Side-chain replacements in a minibinder against a bacterial HPt domain

The target is a bacterial protein containing a histidine phosphotransfer (HPt) domain. The sequence used is: MQPLLKKETIDTIRVLAGGNEHVIEELFQSFLKESKELLLDIRQAVDTEDWQKLQFDVHTLKGLCGTIGASALFEVCKILNDDLKQSNLSSADELTNEAQRIYEDLVVFIAKNYKVYYEA

Its binding site is a largely helical surface, where a hydrophobic patch lies beside several charged side chains. The starting design, an 86-residue minibinder, has the sequence: MSSAERVYEAVRRIIETPDEERNGPLLAELRREFRAARARGASGRELIEAAQRMADRFPEATGGKNPEVNRKGDFAVMVARALARQ

Modelled complex:
């Protein structure tokens, strides 16, 4: 089971940010905002069967998750991305719903553990 | 040097510098170059792409085998994306 957020990755980012917690806060805010926008676009792409848009947006979200260490969301995006590469659309709706649930959990987790508050 | 090239070079310095104590000034430089480029009309997307090109260059040169370089590149691109949204 993948964690909501890999502490090791955040610790590495903190070192790279020179220990500046304002940089960390900015990165969390940017990630949560962009991920919300991508998830809205992903939901719309699934609902309108825009599979090229879906593939692009899922790939983008996967990359953001990998960089910030959002491993649970990353894993769902990876499965969906791999499915789309093979033209397997059968689980797209279910995986999109799961990604949304994980994102909502991640918003709460980040607020609780890092005191960064984002309105999802 | 173009605006995008200045962002590219600022990212390069972050990736190439082993001393984490220098990251504060290097991040300030990236922010400064990014904002100056935006003020001169460069799009956030163009500047993110420049950051990504530099981040990709080091894995190509090392065959993708240096995790520290990869993390610094990923970090720099993440900062650029955050700046584009400000």
């Amino acid at each position: 089971m993948q964690p909501l957020l890999k502490k090791e990755t955040i610790d590495t980012i903190r070192v790279l940010a020179g220990g500046n917690e304002h940089v960390i806060e900015e990165l969390f805010q940017s990630f949560l905002k962009e991920s919300k926008e991508l998830l809205l676009d992903i939901r719309q792409a699934v609902d309108t069967e825009d599979w090229q848009k879906l593939q692009f947006d899922v790939h983008t979200l996967k990359g953001l998750c990998g960089t910030i260490g959002a491993s649970a969301l990353f894993e769902v995006c990876k499965i969906l991305n791999d499915d789309l590469k093979q033209s397997n659309l059968s689980s797209a709706d279910e995986l999109t719903n799961e990604a949304q649930r994980i994102y909502e959990d991640l918003v709460v987790f980040i607020a609780k553990n890092y005191k960064v508050y984002y309105e999802a | 040097m173009s605006s995008a090239e200045r962002v590219y070079e600022a990212v390069r310095r972050i990736i190439e510098t082993p001393d984490e104590e220098r990251n504060g000034p290097l991040l300030a430089e990236l922010r400064r170059e990014f904002r100056a480029a935006r003020a001169r009309g460069a799009s956030g997307r163009e500047l993110i792409e420049a950051a990504q090109r530099m981040a990709d260059r080091f894995p190509e040169a090392t065959g993708g085998k240096n995790p520290e370089v990869n993390r610094k590149g990923d970090f720099a691109v993440m900062v650029a994306r955050a700046l584009a949204r400000q």

Every structure and every effect on binding described here comes from computation, not experiment.

At the start, binder helices 2 and 4 face the target. The binder's Phe75 and Met78 together cover target Ile13, Leu16, Ala17, Leu27, Thr67 and Ile68. Its Arg31, Arg81 and Arg85 form salt bridges with target Glu26, Glu34 and Glu37, respectively.

The first variant sets R71Q and K72Q against the starting design, and predicted binding strongly favors the start. In binder helix 4, Lys72 originally rests against target Leu16, while Arg71 grazes target Thr12 and Leu16. Glutamine is shorter and uncharged, so lost reach or charge may matter, but the variant cannot be placed reliably enough to tell.

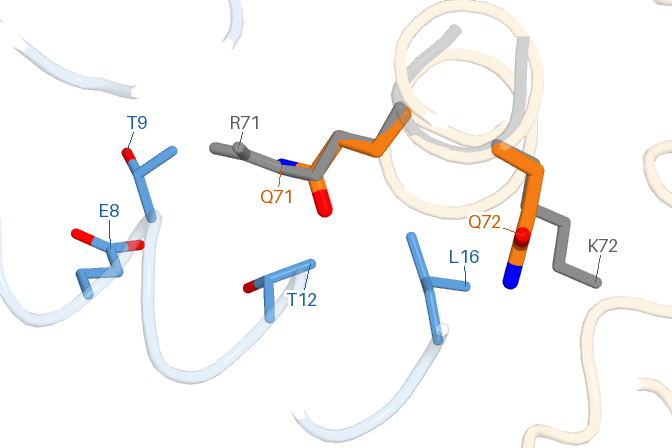
R71Q and K72Q overlaid on the earlier pose near target Thr12 and Leu16, with old side chains gray, new ones orange and target residues blue. Here and below, any dashes link polar atoms that lie close in one sampled model; the description keeps to bonds found in a majority of the models.

The Q52E and M78L replacements severely compromise predicted affinity. Binder Gln52, in helix 3, has no stable target contact, whereas Met78 lies among target Ile13, Leu27, Thr67 and Ile68. Branched leucine might fit differently from flexible methionine, but no dependable complex emerges, and neither replacement can be singled out.

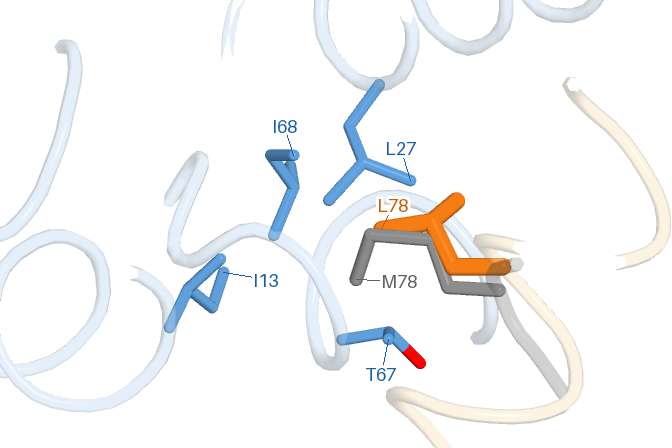
M78L beside target Ile13, Leu27, Thr67 and Ile68.

Should R81Y and R85Y be adopted, the target is expected to be held far more weakly. These helix 4 arginines pair with target Glu34 and Glu37, and the variant has no well-defined binding position. Tyrosine cannot form salt bridges, a loss that probably outweighs any relief from removing a positive charge near target Lys33.

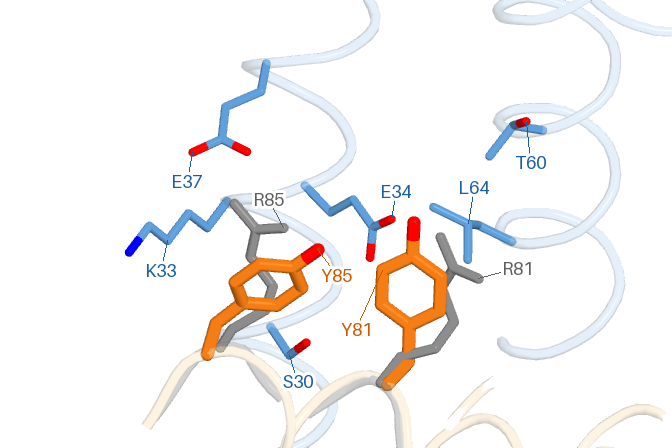
R81Y and R85Y overlaid on the earlier pose near target Lys33, Glu34, Glu37 and Leu64.

For modelled binding, A4E with V79Y is highly beneficial. Binder position 4, in helix 1, makes no lasting contact before or after. In helix 4, Val79 only brushes target Leu27, but Tyr79 lies against target Val23 and Leu27 and hydrogen-bonds to Glu26. A ring tipped with a hydroxyl suits this boundary between nonpolar and charged surface, and may explain the gain, although it is not tested alone. Meanwhile, binder Asn23 shifts its hydrogen bond from the backbone of target Leu16 to that of Val15, and binder Met78 leaves target Ile13. This variant becomes the best design so far.

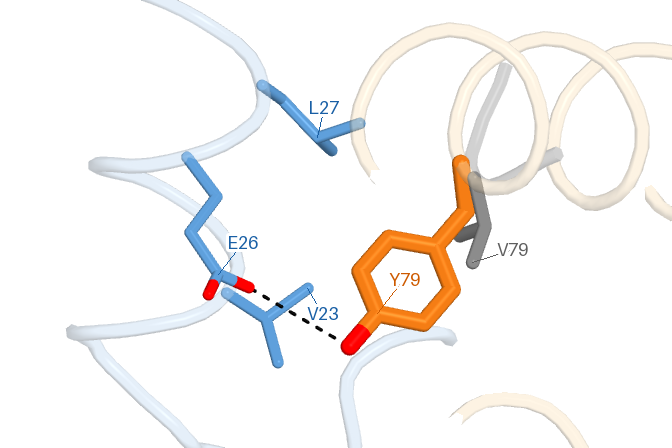
V79Y beside target Val23, Glu26 and Leu27.

Comparing R71H plus D74A with the best design so far gives a large predicted advantage to the existing design. Binder Arg71 now leans on target Thr12, a contact that histidine loses. Alanine at binder position 74 still touches target Thr67, as the aspartate does. Binder Glu20 and Asn23 also lose hold of target Val15, suggesting that the disturbance spreads to helix 2.

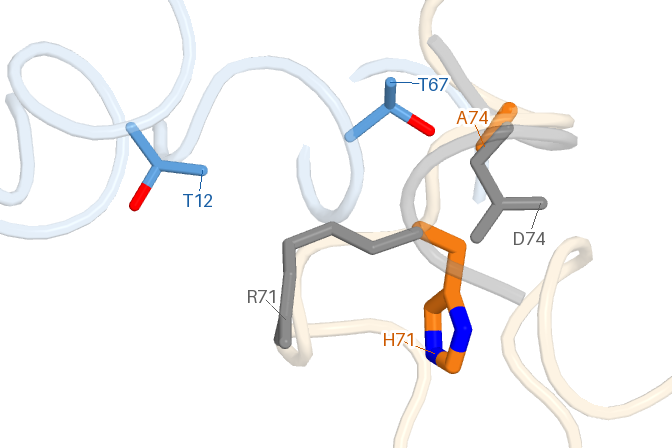
R71H and D74A beside target Thr12 and Thr67.

The E20V replacement leaves computed affinity about the same and is not kept. Glu20, in binder helix 2, sits against target Val15, which the new valine only skims. A more hydrophobic side chain apparently adds little when it hardly reaches its neighbor.

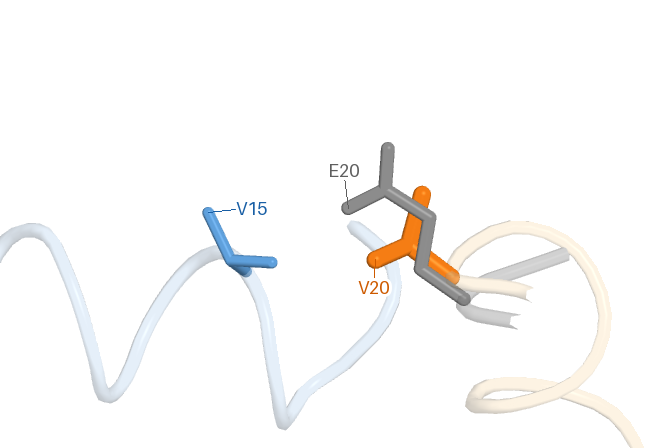
E20V beside target Val15.

With R31N and Y79R, the binder is predicted to grip the target much less tightly. Asparagine cannot reproduce the salt bridge from binder Arg31 to target Glu26, and arginine removes the ring covering target Val23 and Leu27. The new arginine could in principle pair with that glutamate, but no convincing bound arrangement appears.

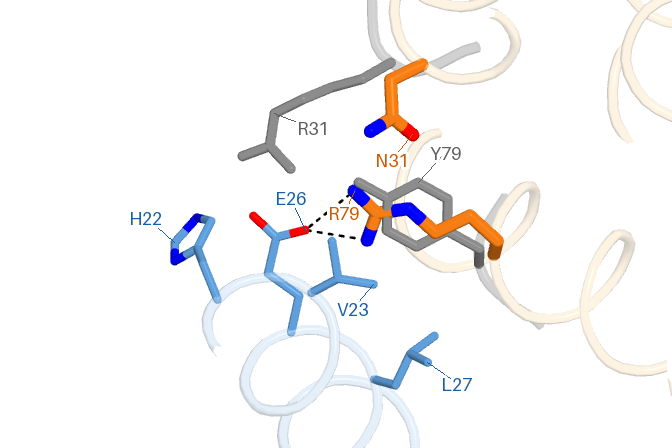
R31N and Y79R near target Val23, Glu26 and Leu27.

For predicted binding, the combination of P59Y, R71L and M78L is beneficial, and all three are carried forward. Binder position 59, in helix 3, has no regular target contact with either side chain. Leu71 covers target Leu16 as well as the Thr12 reached by arginine, plausibly burying more nonpolar surface. Binder Leu78 keeps methionine's contacts with target Leu27 and Thr67 but gives up Leu64 and Ile68. M78L also appears in the earlier setback with Q52E, a reminder that a combined result is no verdict on each part.

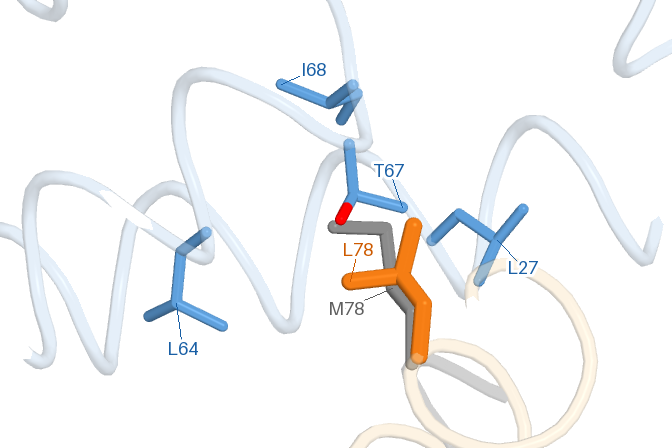
M78L beside target Leu27, Leu64, Thr67 and Ile68.

Between E20P with A51V and the best design so far, the computed advantage goes to the variant, and both replacements stay. Binder Pro20 touches target Val15 more lightly than glutamate does, and position 51 in helix 3 remains outside the interface. Binder Leu78 gains contact with target Ile68. A subtle adjustment of the fold is possible, but the contacts do not clearly explain the improvement.

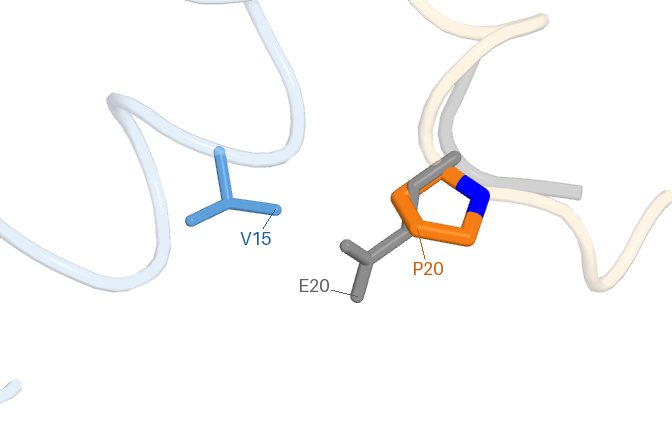
E20P beside target Val15.

Together, L27P, A82E and R85P sharply reduce predicted affinity, leaving no trustworthy model of the complex. Beforehand, binder Leu27 sits on target Ala17 and Val23, Arg85 pairs with target Glu37, and Ala82 just reaches target Glu26, Leu27 and Ser30. Proline lacks a backbone amide hydrogen and may distort both binding helices, while the new glutamate could repel target Glu26.

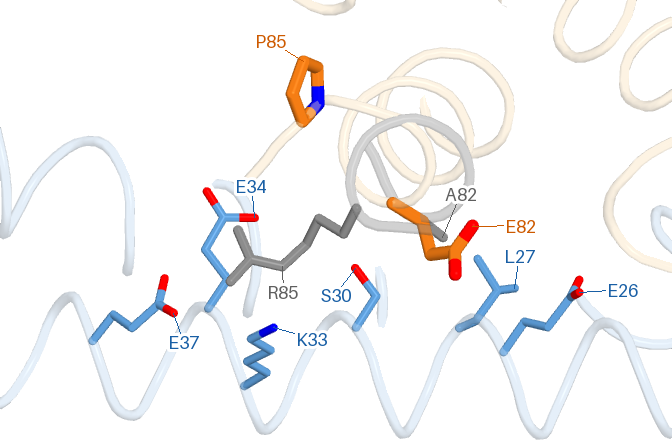
A82E and R85P overlaid on the earlier pose near target Glu26, Ser30, Glu34 and Glu37.

Should A82M be adopted, the target is expected to be held more tightly. Where alanine in helix 4 scarcely makes contact, methionine settles against target Glu26, Leu27 and Ser30. Its long, uncharged side chain seems to fill unused space. Binder Phe75 and Tyr79 lose contact with target Leu27, and binder Leu78 with target Ile68, yet the trade is favorable, and Met82 joins the best design so far.

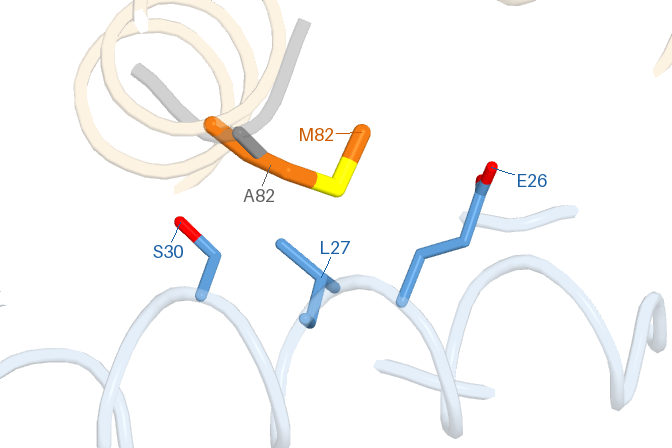
A82M beside target Glu26, Leu27 and Ser30.

For computed binding, R31H with R81K is very harmful. The binder's salt bridges to target Glu26 and Glu34 both disappear, and neither new side chain finds a steady partner. Histidine is shorter and mostly neutral. Lysine keeps the charge, so its failure to pair suggests that arginine's reach and broad guanidinium group matter too.

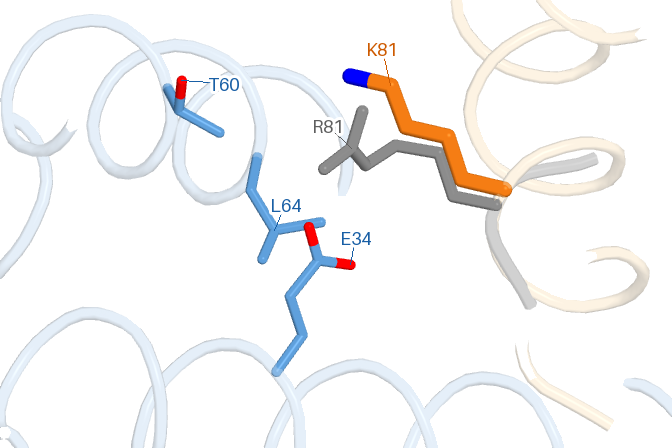
R81K near target Glu34, Thr60 and Leu64.

When L27N with K72I is set against the best design so far, the variant falls far behind in predicted binding, and its placement is uncertain. Polar asparagine is probably a poor substitute for the leucine covering target Ala17 and Val23. Isoleucine, branched close to the backbone, may not reach target Leu16 as the binder's long lysine does.

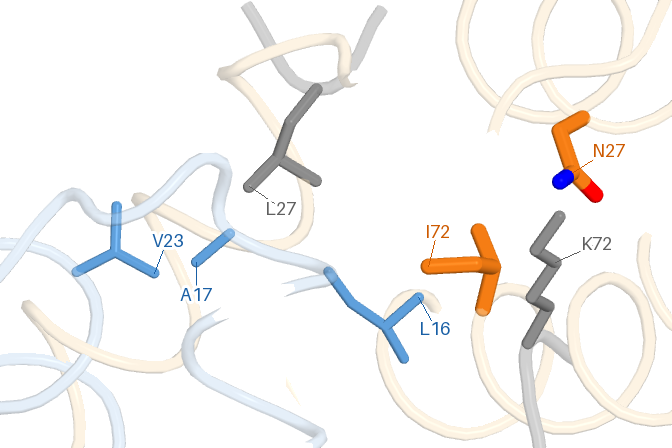
L27N and K72I overlaid on the earlier pose near target Leu16, Ala17 and Val23.

The R31P and F75W replacements greatly weaken modelled affinity and yield no reliable complex. Proline removes the salt bridge to target Glu26 and may bend binder helix 2. Binder Phe75 nestles against target Ile13 and Leu16, where tryptophan's larger ring may not fit.

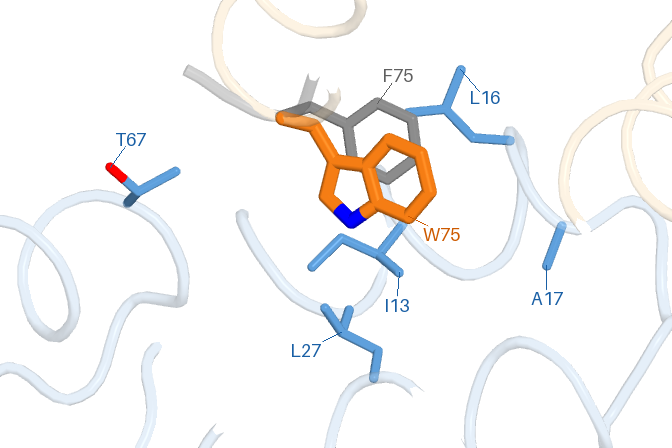
F75W near target Ile13, Leu16, Ala17 and Leu27.

If R31W, L71T and K72F are introduced, the predicted hold on the target becomes far weaker. The changes remove the charge facing target Glu26, shorten the side chain covering target Thr12 and Leu16, and put a rigid ring in place of the lysine beside that same Leu16. Any of these could contribute, as the new contacts cannot be established.

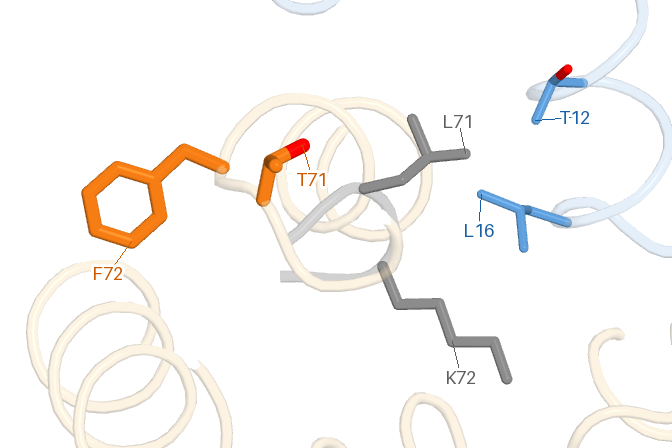
L71T and K72F overlaid on the earlier pose near target Thr12 and Leu16.

For predicted binding, R31H with F75W is strongly detrimental. Again the binder gives up the arginine paired with target Glu26 and enlarges the ring facing target Ile13 and Leu16. R31H still allows a defined complex alongside R81K but not here, which hints that tryptophan adds a difficulty of its own.

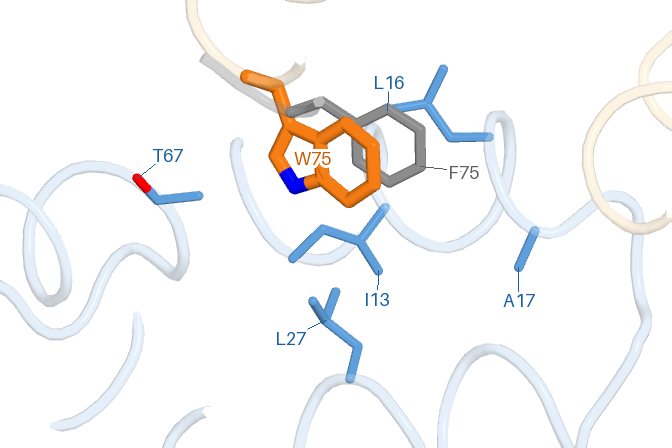
F75W near target Ile13, Leu16, Leu27 and Thr67.

The best design overall carries A4E, E20P, A51V, P59Y, R71L, M78L, V79Y and A82M. Its interface is confidently modelled, and it is predicted to bind far better than the start. Its sequence is: MSSEERVYEAVRRIIETPDPERNGPLLAELRREFRAARARGASGRELIEAVQRMADRFYEATGGKNPEVNLKGDFAVLYARMLARQ

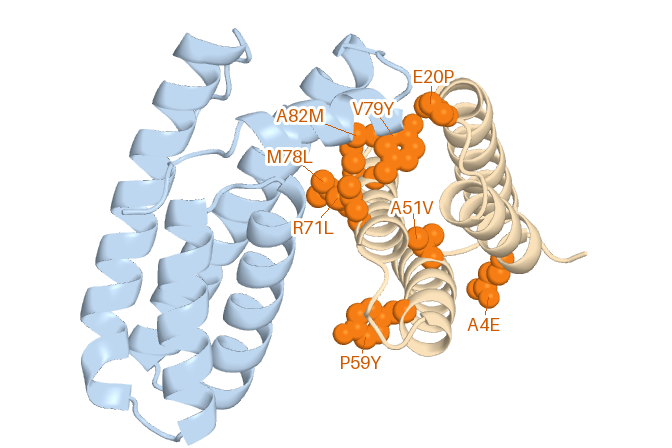
The final complex, with the target pale blue, the binder pale orange and side chains that differ from the start as orange spheres.

The predictions favor a binder that covers the target's nonpolar patch from both helices. In helix 4, Leu71, the stem of Lys72 and Phe75 gather around target Leu16, Leu78 meets target Leu27 and Thr67, and Tyr79 covers target Val23. A long, uncharged side chain at binder position 82 has the most direct support, since methionine there helps on its own. Helix 2 supplies a leucine at position 27 for target Ala17 and Val23, and Asn23 for a hydrogen bond to the target backbone.

Around this patch, the predictions favor arginines at binder positions 31, 81 and 85, facing target Glu26, Glu34 and Glu37. They disfavor removing or shortening those arginines, putting tryptophan at binder position 75, a polar residue at 27 or an acid at 82, and placing proline at 27, 31 or 85, although it is accepted at the peripheral position 20. These cautions all come from combined replacements, so the share owed to each remains an inference.